Fitting a minibinder to a GDSL family lipase

The surface this binder covers, on a GDSL family lipase from Sphingomonadaceae, is built largely from loops, with helices supplying the rest. It mixes charged and polar groups with exposed aromatic and aliphatic side chains. Every structure and outcome here is a computed prediction, and none has been measured at the bench.

The target sequence is: MARRAVLPLSLALAAGPALAQVPQQPPPVPPPAPGAVSAMTAQPCPPDRDPLTDWPSQCRYREANRAVDKASRAVFIGDSITEFWLRTAPGLFAAGVVDRGVSGQTCPQIMARFYQDAVRLRPRVVHIMCGTNDVAGNTGPTSPDDYANAVLAMVDMARANGIAVVIGSILPAGAFSWRVGYRPAPEIAALNAWLRDLAQQRGLVFADYYAAMAGPDGAMKPGLANDGVHPNAAGYAIMEPIARAALAEAERRARKP

The starting binder, 63 residues with two helices at the interface, is: MGFIVTPEDYEEIMEEALEFAAEEVGISAERFKRNAIRYYERAISMAESLEDLLELLKEELKK

The two are predicted to dock like this:
Amino acid sequence: MARRAVLPLSLALAAGPALAQVPQQPPPVPPPAPGAVSAMTAQPCPPDRDPLTDWPSQCRYREANRAVDKASRAVFIGDSITEFWLRTAPGLFAAGVVDRGVSGQTCPQIMARFYQDAVRLRPRVVHIMCGTNDVAGNTGPTSPDDYANAVLAMVDMARANGIAVVIGSILPAGAFSWRVGYRPAPEIAALNAWLRDLAQQRGLVFADYYAAMAGPDGAMKPGLANDGVHPNAAGYAIMEPIARAALAEAERRARKP
Amino acid sequence: MGFIVTPEDYEEIMEEALEFAAEEVGISAERFKRNAIRYYERAISMAESLEDLLELLKEELKK
Repeated sequence: MARRAVLPLSLALAAGPALAQVPQQPPPVPPPAPGAVSAMTAQPCPPDRDPLTDWPSQCRYREANRAVDKASRAVFIGDSITEFWLRTAPGLFAAGVVDRGVSGQTCPQIMARFYQDAVRLRPRVVHIMCGTNDVAGNTGPTSPDDYANAVLAMVDMARANGIAVVIGSILPAGAFSWRVGYRPAPEIAALNAWLRDLAQQRGLVFADYYAAMAGPDGAMKPGLANDGVHPNAAGYAIMEPIARAALAEAERRARKP
Repeated sequence: MGFIVTPEDYEEIMEEALEFAAEEVGISAERFKRNAIRYYERAISMAESLEDLLELLKEELKK
């Protein structure tokens, strides 16, 4: 075994500089001064029980957002499954993990509030989960193009602002009690395949709740949801470790040089 | 373990909730039906029985 002598490098490199800011996070643009647009400033928030008067639910989290005075660790934005996660199984929502779920929302409705309820909180990670209401048709039509455009727009908004993305899979459902005879399982499987492929292509983290909660026919496993759609405490107990692992992975990816 | 909400249970419970909404709260049938899934979703997440589900729906409608 022969080893050639290598000339000693006389230059010692200093420790690396502080971590650089993500290049695609533009500086904040202040809104118009409230006094300059006094009529807009005076507009009341309507009751949030009528989606026609506040279709994207812009008012739902307005005061809660003002109370967030530091950059969040993570924002979970979604529909009822996200909203009631905090109430049913609150342990995930500590140490800067913030819930911005709104019952009944399709992905287009969530997209419409995404900047105010996720981007403006300056989280390191956003968890996006939607599609159950889209598949069910609960608030009107969502075509496959509408769904895809809404998800892509949210991903693009997050990435442009230096926010790492976790995509939460749509939960399994074999039926909707309110839509007798409709079989959502094949469409949920197709949307989840599309979401997984998107996450792989764009370097996003995919939180695969579906794989953990689905029976062989694409229905929710027994005991996880009392109506086969909306998780109970046992259902959220399956989801929580998957969500925590996905957040940790997204944070690791965001820190890599 | 929990209870199960079948399509027949959903129909029966929501018909009773609709009557309560009209008689006790003054919500029109059209407005109730347009928002029915939102009322249901808020109740089902916390319900421990079919009777509890109906009572939670009534509480949601009073808000």

Each design is made from the best one so far, the incumbent, and compared with it.

What does R34->M do in the binder's second helix, where the arginine rests against target L52?

Result: Predicted binding is about the same, and the incumbent stays. Methionine also rests on L52, suggesting that this contact needs only a nonpolar stretch of side chain.

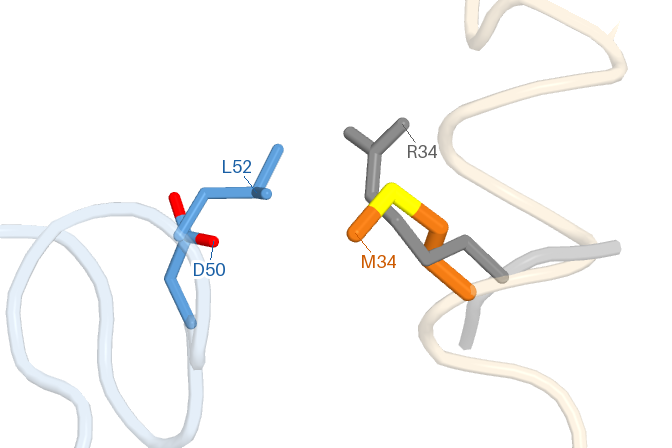
R34->M beside target D50 and L52, with the old side chain gray, the new one orange and target residues blue. Dashes in these pictures mark polar contacts in a single prediction; the description keeps to bonds found in a majority of the models.

How does P7->N fare, replacing a first-helix proline that lies against target V180?

Result: The modelled interface holds level, and proline stays. Asparagine keeps the V180 contact and hydrogen bonds to the target backbone at F176 and S177. Contacts lost at binder R38 and S45 may offset that gain.

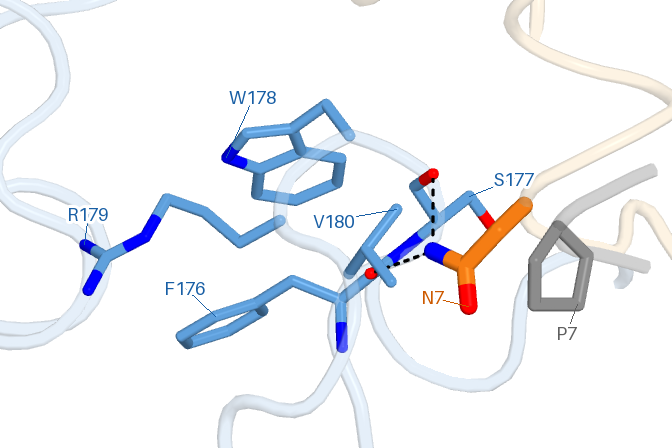
P7->N with the target stretch from F176 to V180.

What follows from A47->K, at a loop alanine that only grazes target N226?

Result: This is a far poorer predicted binder, and it is dropped. It cannot be placed reliably on the target, so no contacts explain the loss. The turn after the second helix may lack room for lysine.

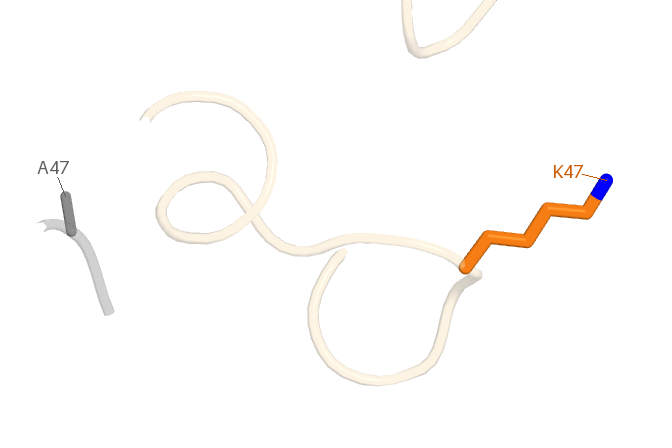
A47->K laid onto the incumbent's pose, with no target residue close enough to draw.

What about M46->P, where the methionine ending the second helix brushes target T88?

Result: The modelled interface deteriorates sharply, leaving no dependable pose, and methionine stays. Proline lacks a backbone NH and could distort the end of the helix.

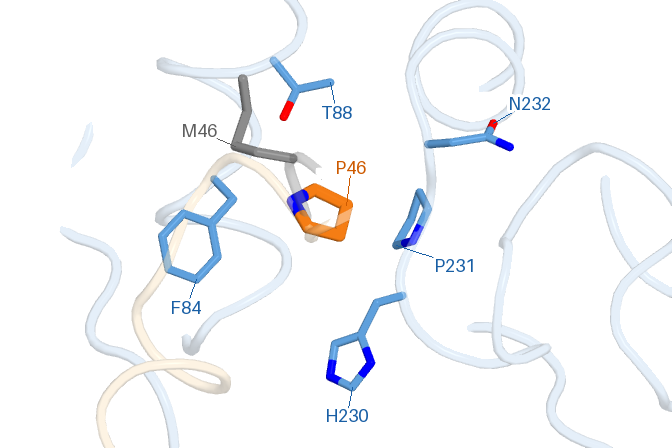
M46->P laid onto the incumbent's pose near target F84, T88 and H230.

Binder R38 touches target P51 and hydrogen bonds to the backbone of target S103. What happens with R38->I?

Result: The modelled interface improves, making this design the incumbent. Isoleucine gives up the hydrogen bond but nestles against target P51, L52 and T139. This largely nonpolar patch probably suits a compact hydrophobic group better than a flexible, charged one.

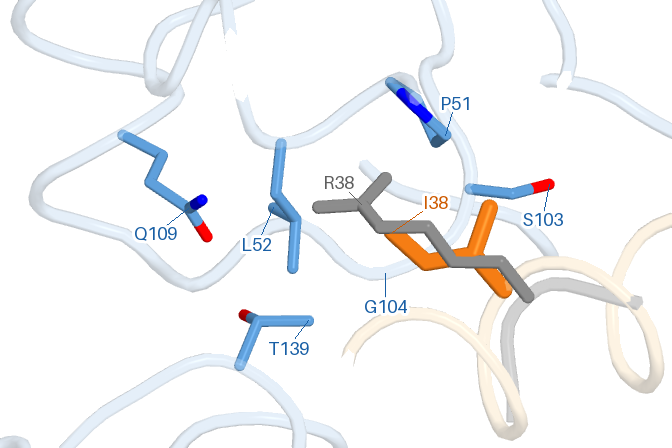
R38->I among target P51, L52, S103 and T139.

Does Y10->F matter, given that the first-helix tyrosine lies against target S177 and W178?

Result: The modelled interaction is essentially unchanged, so the incumbent stands. Phenylalanine touches the same residues, which suggests that the ring does the work and the hydroxyl adds little.

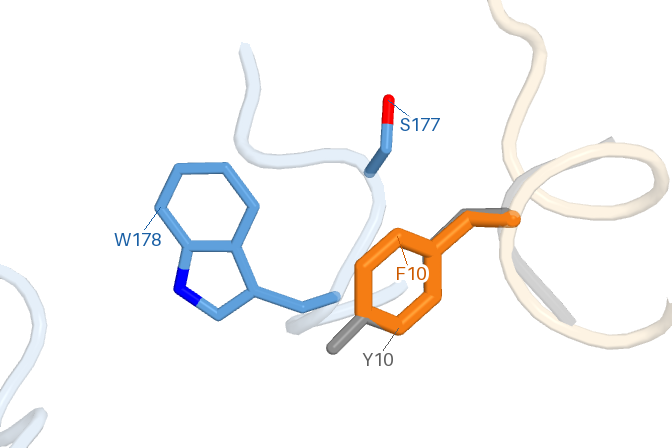
Y10->F against target S177 and W178.

Binder E41, in the second helix, hydrogen bonds to target S80, H230 and the G104 backbone. What does E41->Q bring?

Result: This design is predicted to bind better and takes over as incumbent. Glutamine keeps the bonds to S80 and G104 and trades the H230 bond for one to target N133, while still leaning on H230. Binder S45 also leaves target F84 and bonds to the backbone of target P231. A neutral amide can both donate and accept hydrogen bonds, and may be easier to bury here than a carboxylate.

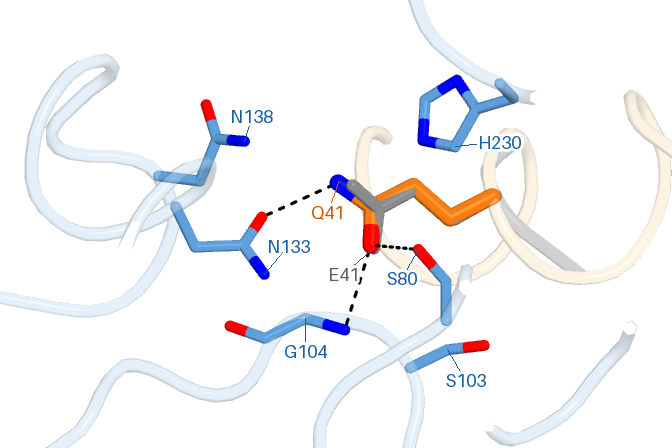
E41->Q among target S80, G104, N133 and H230.

How does A36->R play out, at a second-helix position with no lasting target contact?

Result: The modelled interaction gets much weaker, and alanine stays. Arginine finds no steady partner either, while binder I38 loses target T139 and binder Q41 loses its bond to target S80. The effect looks indirect, perhaps because the bulky side chain disturbs the binder's own packing.

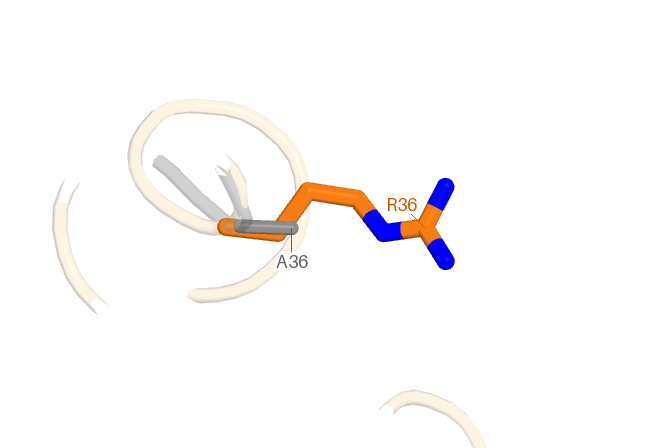
A36->R, with no target residue near enough to show.

What comes of I4->E + Y10->F + L18->K + R31->K? Binder I4 skims target N226, Y10 lies on target S177 and W178, and L18 has no steady target partner. Binder R31 touches target D50, close to the like charge of target R49.

Result: The combination is a better predicted binder, and all four changes carry forward. K31 forms a salt bridge with target D48, while E4, F10 and K18 behave much like their predecessors. Elsewhere, binder R42 gains a salt bridge with target E83, though it also nears target R60, and binder I27 and N35 lose contacts. Better charge pairing is a plausible reason, but no single change can take the credit.

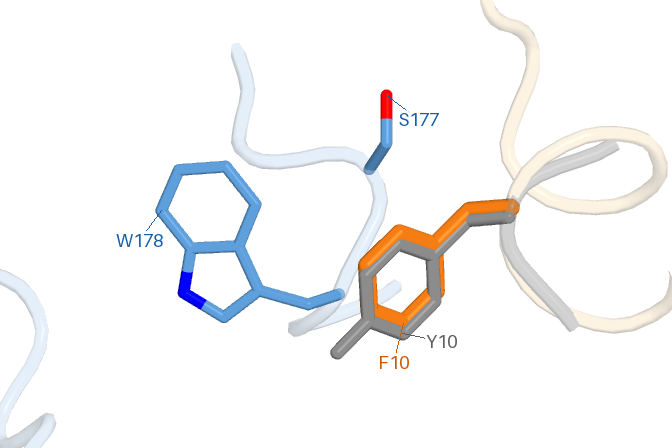
Y10->F, one of the combined changes, beside target S177 and W178.

Binder Q41 hydrogen bonds to target S80, N133 and the G104 backbone. How does Q41->M compare?

Result: Predicted binding is far worse, so glutamine remains. Methionine fits against target S80, N138 and H230 but makes none of those bonds. Filling this polar site is apparently not enough without satisfying its hydrogen bonding groups.

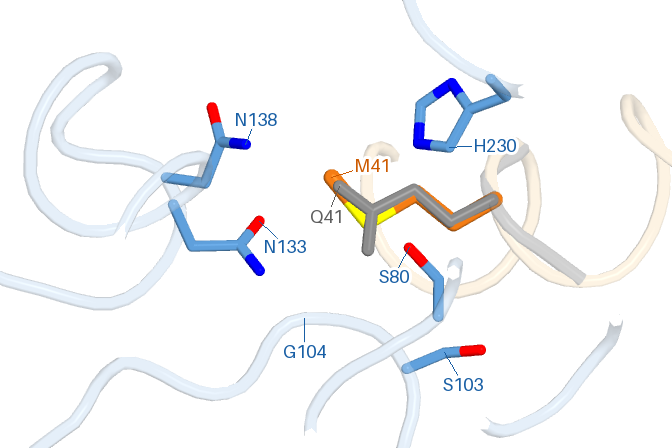
Q41->M among target S80, N133, N138 and H230.

What is the effect of F3->Q, in the binder's opening loop, where the ring lies on target N226?

Result: The modelled interface deteriorates, and the change is set aside. Glutamine hardly reaches N226, and binder S45 and A47 lose hydrogen bonds, although binder E4 and I44 gain contacts. The ring may help seat the binder against this target loop.

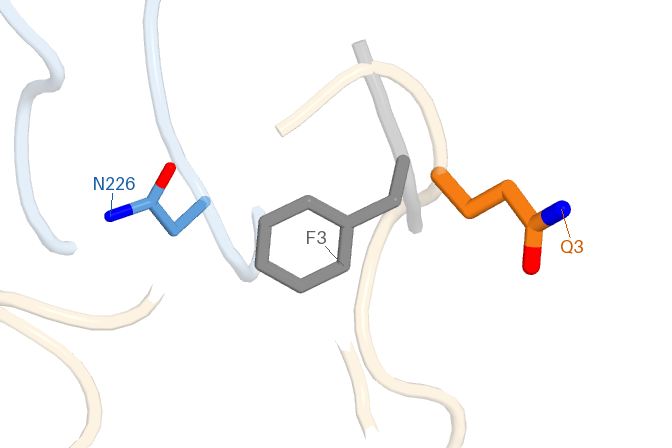
F3->Q next to target N226.

What about F3->P + Y40->F + Q41->L + A47->L? Binder F3 and the A47 backbone engage target N226, Y40 touches target W178 and hydrogen bonds to target D227, and Q41 bonds into the site around target S80.

Result: The design is predicted to bind far worse and is discarded, with no trustworthy pose to inspect. Phenylalanine and leucine cannot make the side-chain hydrogen bonds of Y40 and Q41, which may contribute, but the four effects cannot be separated.

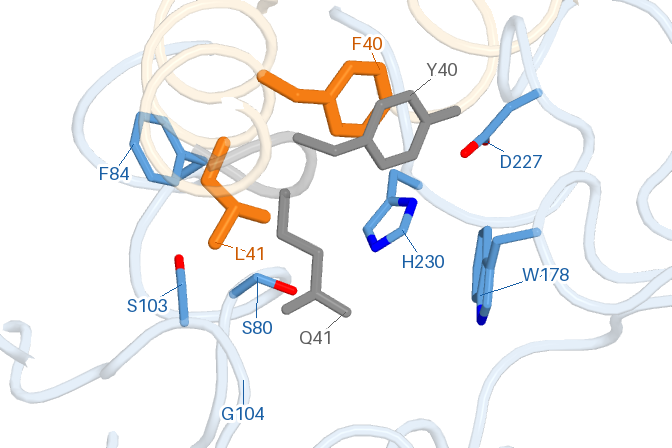
Q41->L and Y40->F laid onto the incumbent's pose near target S80, W178, D227 and H230.

Binder V5, in the opening loop, touches target D227 and bonds through its backbone to target S177 and N226. What does V5->L do?

Result: The modelled interaction gets weaker, and valine is kept. Leucine holds on to N226 and D227 but loses the S177 bond. Valine's smaller, beta-branched shape may better support the backbone geometry needed here.

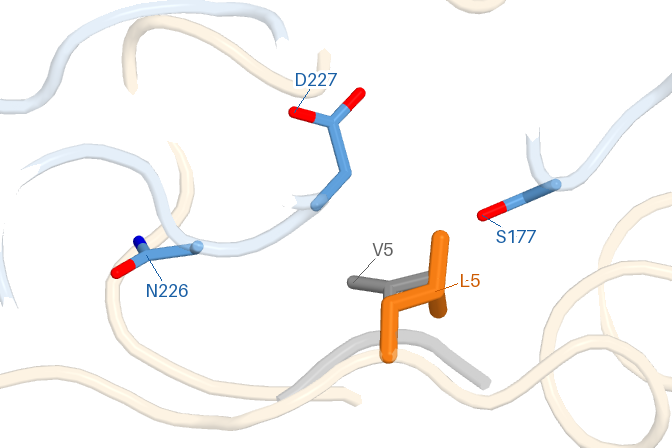
V5->L with target S177, N226 and D227.

How does N35->K turn out, where the second-helix asparagine lightly touches target R49, D50 and P51?

Result: It makes a much poorer predicted binder, and the incumbent holds. Lysine gains a salt bridge with D50 and touches target L52, but the bridges from binder K31 to target D48 and binder R34 to D50 disappear. The new charge seems to compete with an existing arrangement.

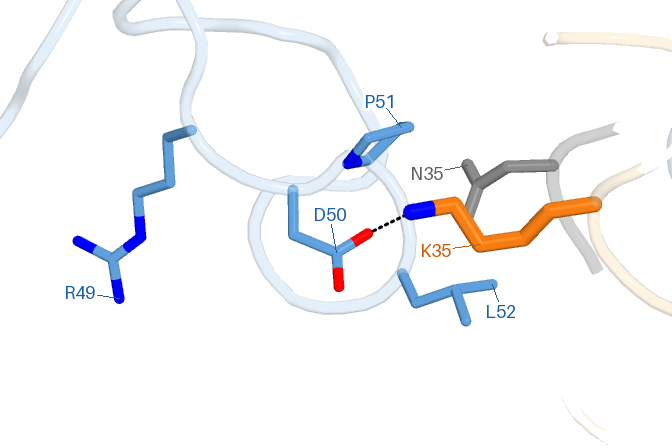
N35->K beside target R49, D50, P51 and L52.

What happens with F10->K + R42->I + I44->S + M46->D? Binder F10 lies on target S177 and W178, R42 pairs with target E83, I44 meets target D227 and H230, and M46 now rests on target F84 and R87.

Result: The modelled interface deteriorates severely, and none of the changes is kept. No reliable pose emerges. Making hydrophobic contact residues polar while removing a salt bridge could explain it, though the individual costs are unknown.

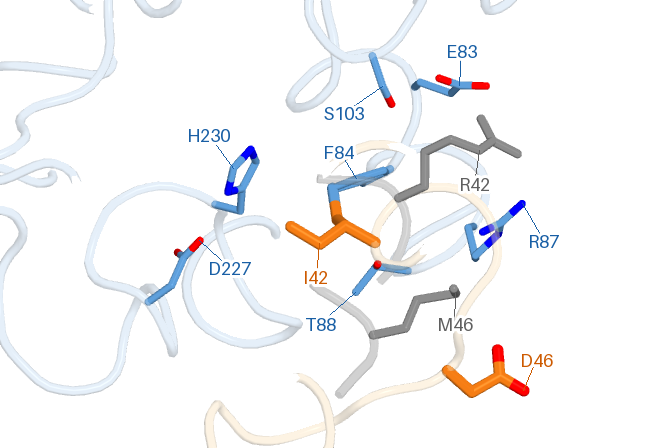
R42->I and M46->D laid onto the incumbent's pose near target E83, F84 and R87.

How does K31->E + R34->P + N35->F + I37->L fare? Binder K31 and R34 pair with target D48 and D50, N35 skims the same loop, and I37 sits against target N138 and W178.

Result: The modelled interaction is far weaker, and the incumbent stays. F35 lies along target R49, D50 and P51, P34 touches target L52, and L37 keeps isoleucine's partners, but the salt bridges are gone. Lost charge pairing and a proline within the helix are likely causes, neither tested alone.

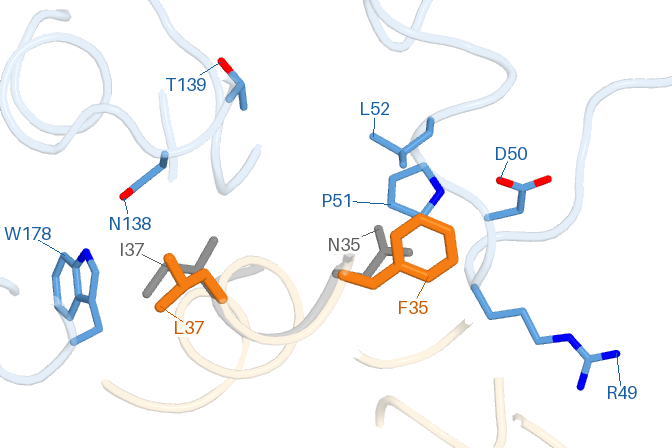
N35->F and I37->L with target R49, D50, P51, N138 and W178.

The best design overall carries I4->E + Y10->F + L18->K + R31->K + R38->I + E41->Q. It is predicted to bind far better than the start, and its interface is modelled with confidence.

Its sequence is: MGFEVTPEDFEEIMEEAKEFAAEEVGISAEKFKRNAIIYYQRAISMAESLEDLLELLKEELKK

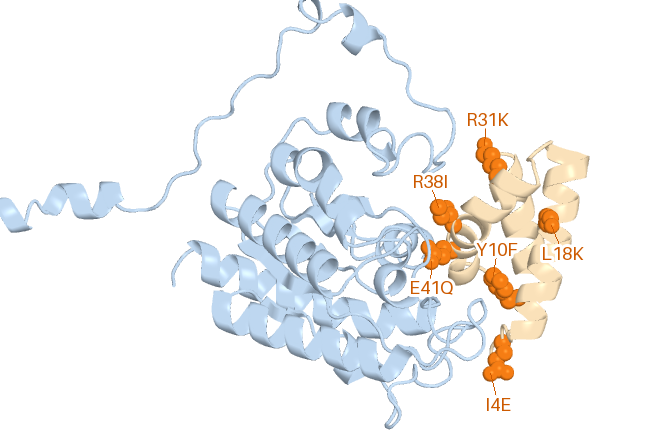
The final complex, with the target pale blue, the binder pale orange and side chains that differ from the start as orange spheres.

Against this target, the predictions favor a polar anchor surrounded by hydrophobic packing. Binder position 41 does best with glutamine, bonding to target S80, N133 and G104, and position 38 with a compact hydrophobe against target P51 and T139. Either tyrosine or phenylalanine serves at position 10, joining binder I37 and Y40 around target W178. Along the target's N226 loop, the models prefer a ring at position 3 and valine at 5. The favored design also pairs positive side chains at 31, 34 and 42 with target D48, D50 and E83, and keeps nonpolar ones at 44 and 46, although their individual contributions are less certain.

The predictions argue against a nonpolar side chain at 41, long positive residues in place of the alanines at 36 and 47, a competing lysine at 35, and proline in the second helix.